# Shaping an antibody Fv against a Providencia transcriptional regulator

A surface that mixes lysines and arginines with exposed tyrosine, leucine and valine poses a double problem: a binder must cover the nonpolar groups while compensating any charges it takes out of water. The target here, a predicted transcriptional regulator from Providencia, presented such a surface.

Target sequence: MKNQMVILRVKDVISRLKIGKSTLYDWLNHKSPRFKGDFPRPVKISETMVGWLEDEINNWLETKKNKRG

Starting Fv: VH: QVQLQQSGPRLVRPSQTLSLTCAISGDSVNDDTALYSWIRQSPSRGLEWLGRTDLDDPDYNDYAVSVKSRITVNPDTSRNQFTLQLNSVTPEDTALYYCARITPFIVRNFGSAFQYWGQGTLVTVSS VL: QSALTQPASVSGSPGQSITISCTGTSSDVGDLDDVNWYQQHPDKAPKVLLYEVSKRPSGVSSRFSGSKSGNTASLTISGLQAEDQADYHCSSDINSRNTVFGGGTKLTVL

All structures and changes in binding came from computation, not measurement. Numbering runs sequentially along each chain. Antibody residues are marked heavy or light, and unmarked residues belong to the target. Each step mutated the template, the best design so far.

## Step 1: Heavy T33V, A34M and D59N

Heavy T33 rested against V10 and made a backbone hydrogen bond to Y25, heavy A34 grazed K21 and Y25, and heavy D59 had no lasting contact. With these mutations, recognition was predicted to continue about unaltered, so the template stayed. Heavy V33 only brushed T48, and the other new residues held no contact. A new hydrogen bond from heavy D31 to T48 may have offset the losses.

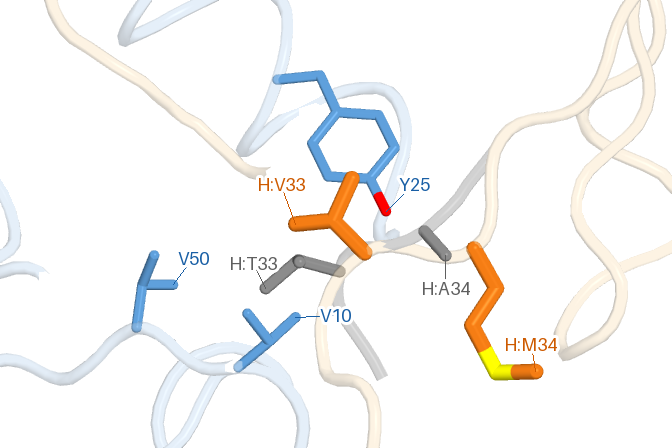
Heavy T33V and A34M, with old side chains gray, new ones orange, and target V10, Y25 and V50 blue. Throughout, dashed lines are the polar contacts of just the one model drawn; a bond that most other predictions lack is treated as absent in the text.

## Step 2: Heavy T33V, Y60M and I102D

Heavy T33 met V10 and Y25, heavy Y60 lay against S22 and Y25, and heavy I102 had no stable partner on the target. Set against the template, this variant was a far stronger predicted binder and replaced it. Heavy V33 kept the threonine's contacts, heavy D102 stayed off the target, and heavy M60 added K21 to its packing, although heavy D56 lost its salt bridge to that lysine. Flexible methionine may fit the lysine's hydrocarbon stem, but no mutation could be credited alone.

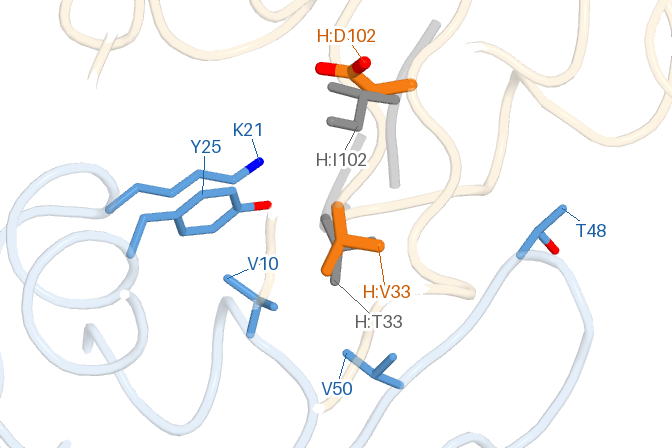
Heavy T33V and I102D with target V10, K21, Y25, T48 and V50.

## Step 3: Heavy L35H and F110M, light S92D

Heavy L35 leaned on Y25, heavy F110 skimmed L28 and R41, and light S92 hydrogen-bonded to K31. By the model's reckoning, the variant bound far more weakly. Both new heavy residues contacted Y25 and light D92 formed a salt bridge with K31, but backbone bonds from heavy V33 to Y25 and light V29 to K31 disappeared. The added charge pair apparently could not repay those losses.

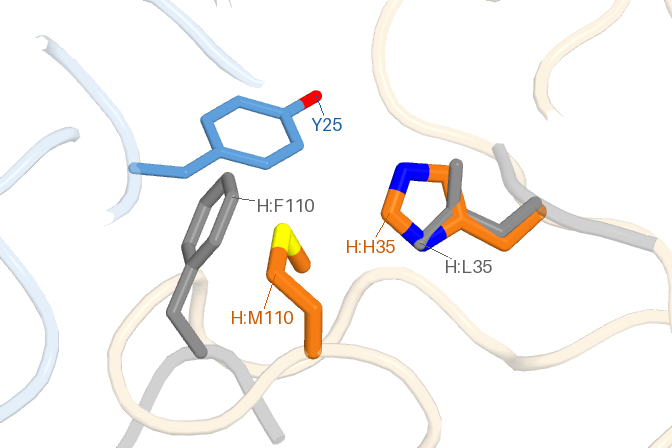
Heavy F110M and L35H with target Y25, the old binder overlaid on the new pose.

## Step 4: Light D93Q

Light D93, in CDR-L3, made a backbone hydrogen bond to K31. Predicted binding under this mutation was impaired. Glutamine kept that bond and added one to N29, so the cost may have come from removing a negative charge near a lysine.

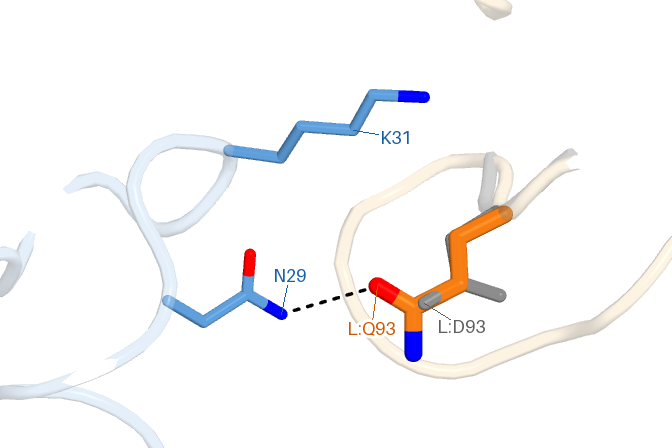
Light D93Q with target N29 and K31.

## Step 5: Light P57R

Light P57, in CDR-L2, had no persistent target contact. The model indicated that binding would probably improve with arginine, and the variant became the template. Light R57 also stayed clear of the target, but heavy D32 gained packing and a hydrogen bond with K11, and heavy A34 gained a backbone bond to K21. Any benefit seemed indirect, by a route the contacts did not explain.

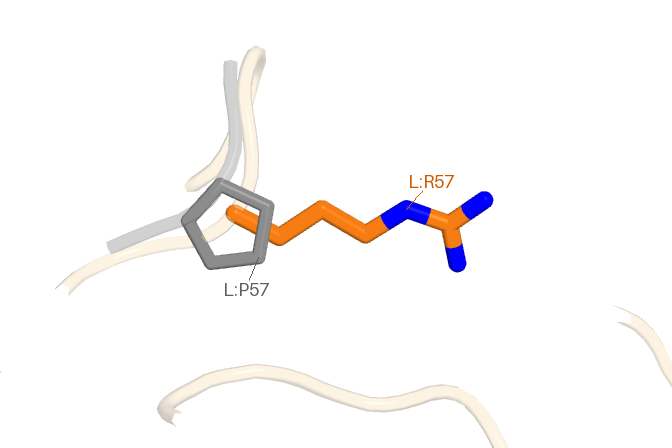
Light P57R, the old binder overlaid on the new pose, with no target residue near enough to draw.

## Step 6: Heavy D59N and T103N, light D93Q

Heavy D59 grazed S22, heavy T103 lacked a regular contact, and light D93 bonded through its backbone to K31. Recognition was predicted to deteriorate. Heavy N103 hydrogen-bonded to the T48 backbone and light Q93 to Y25, but CDR-H1 lost bonds to V10, K21 and Y25. Those losses, or the removal of two acids, probably outweighed the gains.

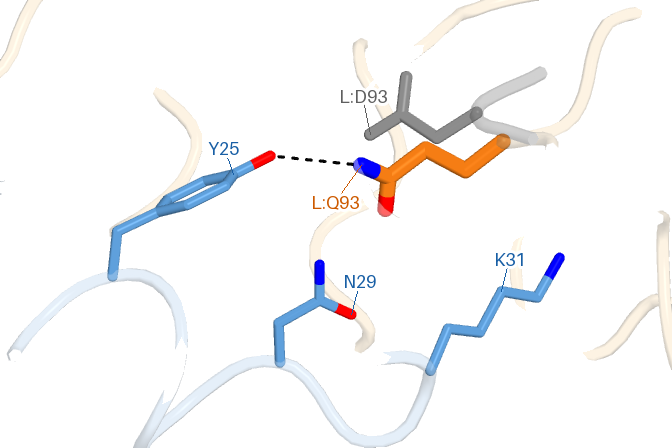
Light D93Q with target Y25, N29 and K31.

## Step 7: Heavy T103N, F105V and I106L

Of these CDR-H3 residues, only heavy I106 steadily engaged the target, nestling against P42 and V50 with a backbone bond to R41. Compared with the template, the variant was a weaker predicted binder. Heavy L106 merely brushed R41, heavy N103 grazed E47, and heavy V105 found no partner. Leucine's different branching may have spoiled the fit, though its effect was not isolated.

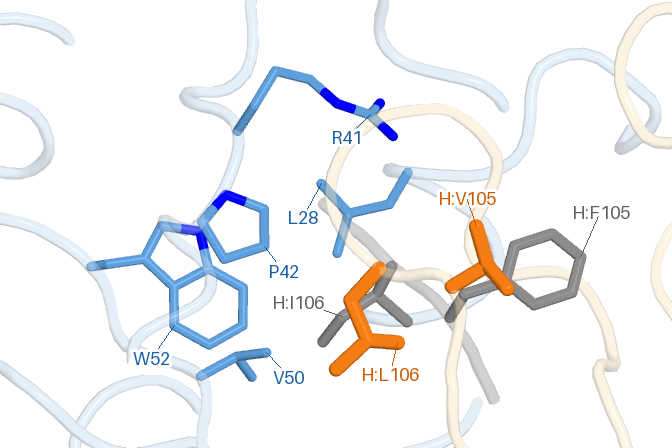
Heavy I106L and F105V with target L28, R41, P42, V50 and W52.

## Step 8: Heavy D54S and D59N, light D93Q

Heavy D54 lay against K21 in a salt bridge, heavy D59 skimmed S22, and light D93 bonded to K31. The model rated this variant a far weaker binder. Heavy S54 hardly reached K21, while the other two positions kept their contacts. Heavy D56 picked up a salt bridge to K21, apparently a poor substitute, and heavy A34 and D57 lost their bonds to it.

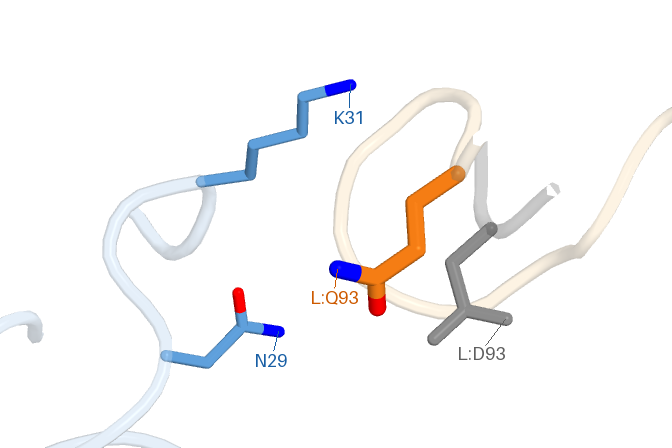
Light D93Q beside target N29 and K31.

## Step 9: Light D93Q

Light D93, still bonded to K31, was mutated alone again, now in the template carrying light R57. Computed binding was impaired. The backbone bond survived, but heavy A34 and D57 let go of K21. Agreement with step 4 suggested that the aspartate side chain mattered even without a direct salt bridge.

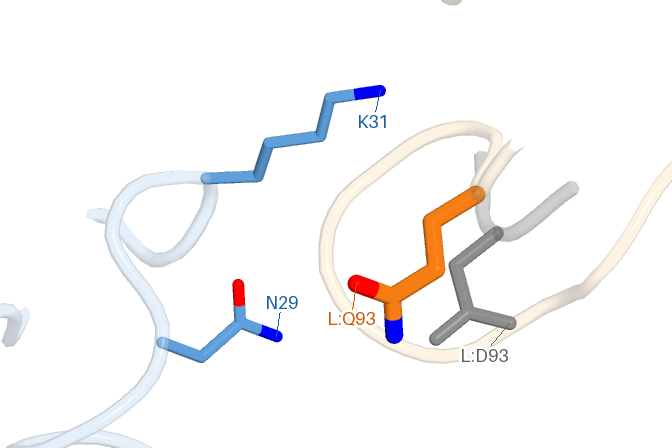
Light D93Q shown with target N29 and K31.

## Step 10: Heavy D31E, V33E and N109Y

Heavy D31 had no lasting contact, heavy V33 made a backbone bond to Y25, and heavy N109 hydrogen-bonded to H30 and R41. These mutations were expected to compromise binding severely. Heavy E33 gained a salt bridge with R9, but heavy E31 and Y109 made only glancing contacts, and the pose shifted. The larger side chains may have displaced the loops, costing bonds to V10 and K21.

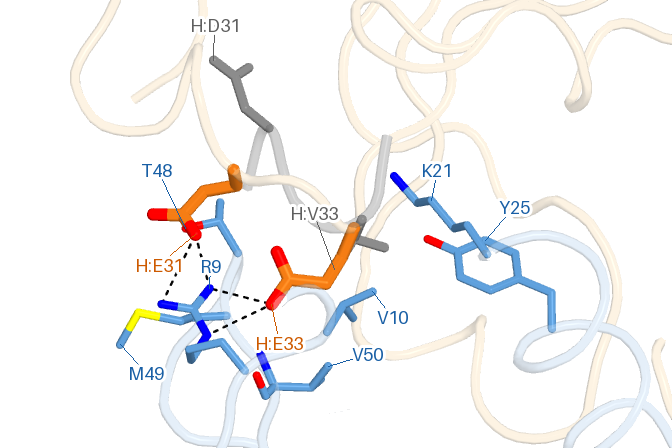
Heavy V33E and D31E with target residues including R9, V10, Y25 and T48.

## Step 11: Heavy F105V

Heavy F105 had no consistent contact with the target. With valine there, recognition was predicted to deteriorate sharply. Heavy V105 and I106 settled against Y25, while heavy D32 lost its bonds to the V10 and K11 backbone. The phenyl ring may have supported the loop arrangement from within the antibody.

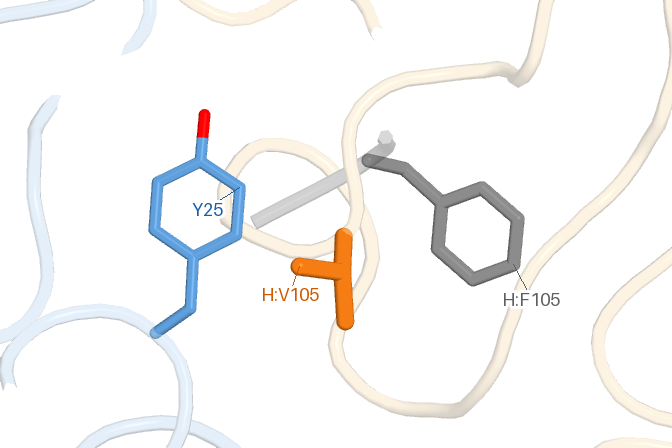
Heavy F105V with target Y25.

## Step 12: Heavy L35Y and V107D, light R97H

Heavy L35 touched Y25, and heavy V107 lay against V50 with a backbone bond to R41. Light R97 formed a salt bridge with D26, close to the like-charged R34. Against the template, this was a far weaker predicted binder. Heavy Y35 retained Y25, but light H97 scarcely reached D26. Heavy D107 paired with K44 while approaching the acidic E47, probably a poor exchange for nonpolar packing.

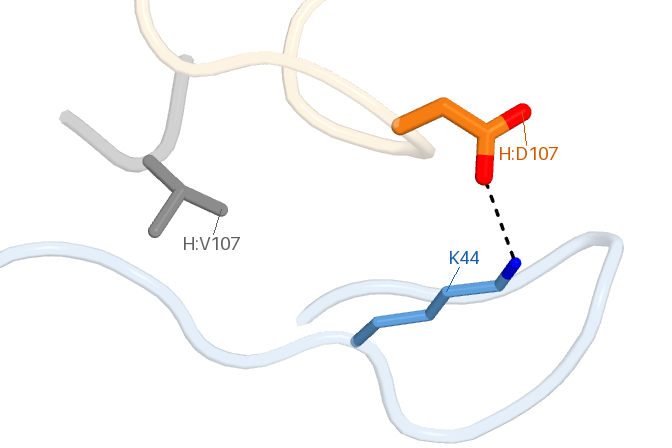
Heavy V107D with target K44, the old binder overlaid on the new pose.

## Step 13: Heavy D32I, M60V and R108M

Heavy D32 hydrogen-bonded to the V10 and K11 backbone, heavy M60 covered K21, S22 and Y25, and heavy R108 grazed R41. By the model's estimate, the variant bound far more weakly. The pose shifted: heavy I32 moved onto T48 and heavy V60 lost Y25, while heavy M108 still grazed R41. Isoleucine's side chain cannot accept hydrogen bonds, and valine has less reach than methionine, so either could have contributed.

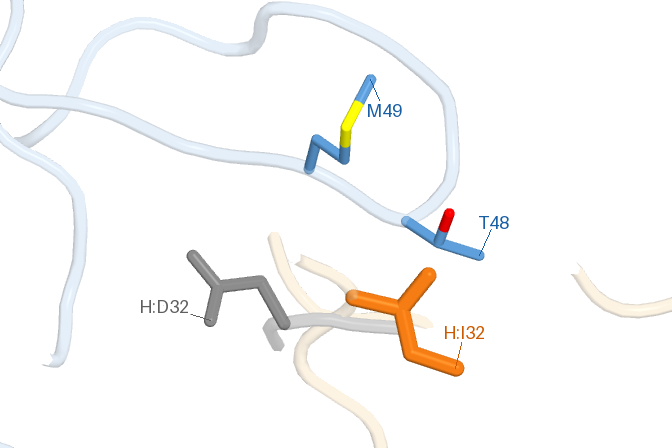
Heavy D32I with target T48 and M49, the old binder overlaid on the new pose.

## Step 14: Heavy A34M

Heavy A34 made a backbone hydrogen bond to K21. Modelled binding with methionine was impaired. Heavy M34 lay against T48 instead, and heavy D32 and D57 lost bonds to the target backbone. Extra bulk may have disturbed this network. The mutation had been tolerated in step 1, but alongside others and in a template lacking the alanine's bond.

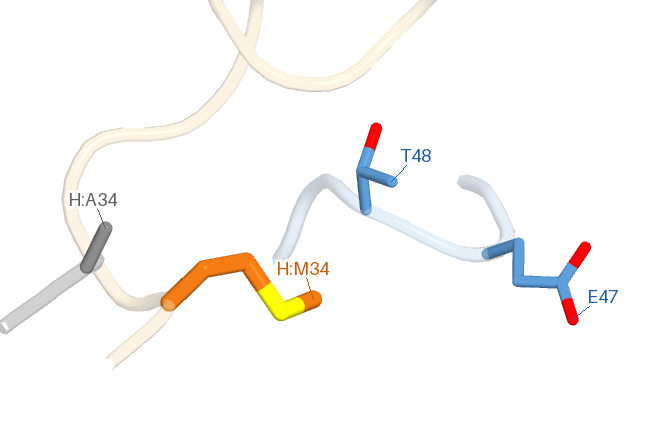
Heavy A34M with target E47 and T48.

## Step 15: Heavy N30S and A34L, light R97Q

Heavy N30 had no stable contact, heavy A34 bonded to K21, and light R97 paired with D26. The prediction was that binding would be greatly compromised. Heavy S30 gained a backbone bond to R9 and light R57 a salt bridge with E47, but heavy L34 disengaged and light Q97 only brushed D26. Losing that charge pair, along with heavy D32's bonds to V10 and K11, plausibly dominated.

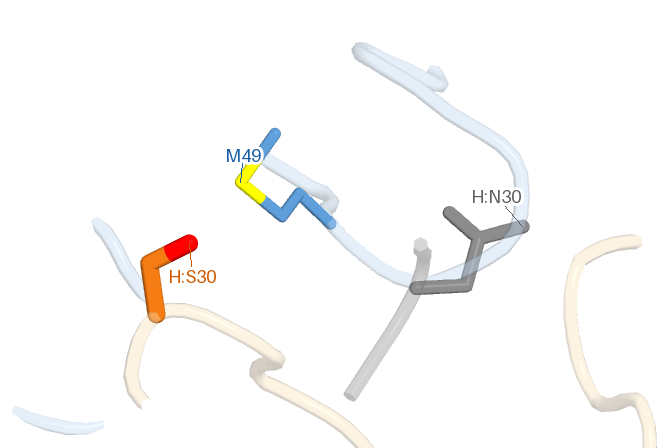
Heavy N30S with target M49, the old binder overlaid on the new pose.

## The final design

The best design was the template from step 5, carrying heavy T33V, Y60M and I102D and light P57R. It was predicted to bind far better than the starting Fv, with moderate confidence in the modelled interface.

Final Fv: VH: QVQLQQSGPRLVRPSQTLSLTCAISGDSVNDDVALYSWIRQSPSRGLEWLGRTDLDDPDMNDYAVSVKSRITVNPDTSRNQFTLQLNSVTPEDTALYYCARDTPFIVRNFGSAFQYWGQGTLVTVSS VL: QSALTQPASVSGSPGQSITISCTGTSSDVGDLDDVNWYQQHPDKAPKVLLYEVSKRRSGVSSRFSGSKSGNTASLTISGLQAEDQADYHCSSDINSRNTVFGGGTKLTVL

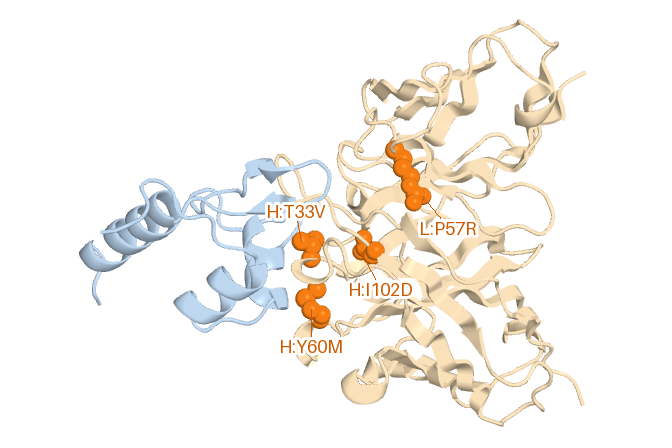
The final complex, with the target pale blue, the binder pale orange and side chains differing from the start as orange spheres.

## What this target wants

The predictions favored well-placed acids: heavy D32 at the V10 and K11 backbone, heavy D54 and D57 at K21, and light D34 and D93 near K31. Light R97 supplied the opposite charge for D26. They also favored nonpolar cover, with heavy L35, M60 and F110 around Y25 and the branched heavy I106 and V107 on V50, alongside hydrogen bonds from heavy N109 to H30 and R41.

Single mutations argued most directly for keeping light 93 acidic, heavy 34 small and heavy 105 large, probably aromatic. The other preferences rested on contacts and grouped mutations. Overall, the predictions discouraged adding a salt bridge or side-chain contact at the expense of the backbone hydrogen bonds around V10, K11, K21 and Y25.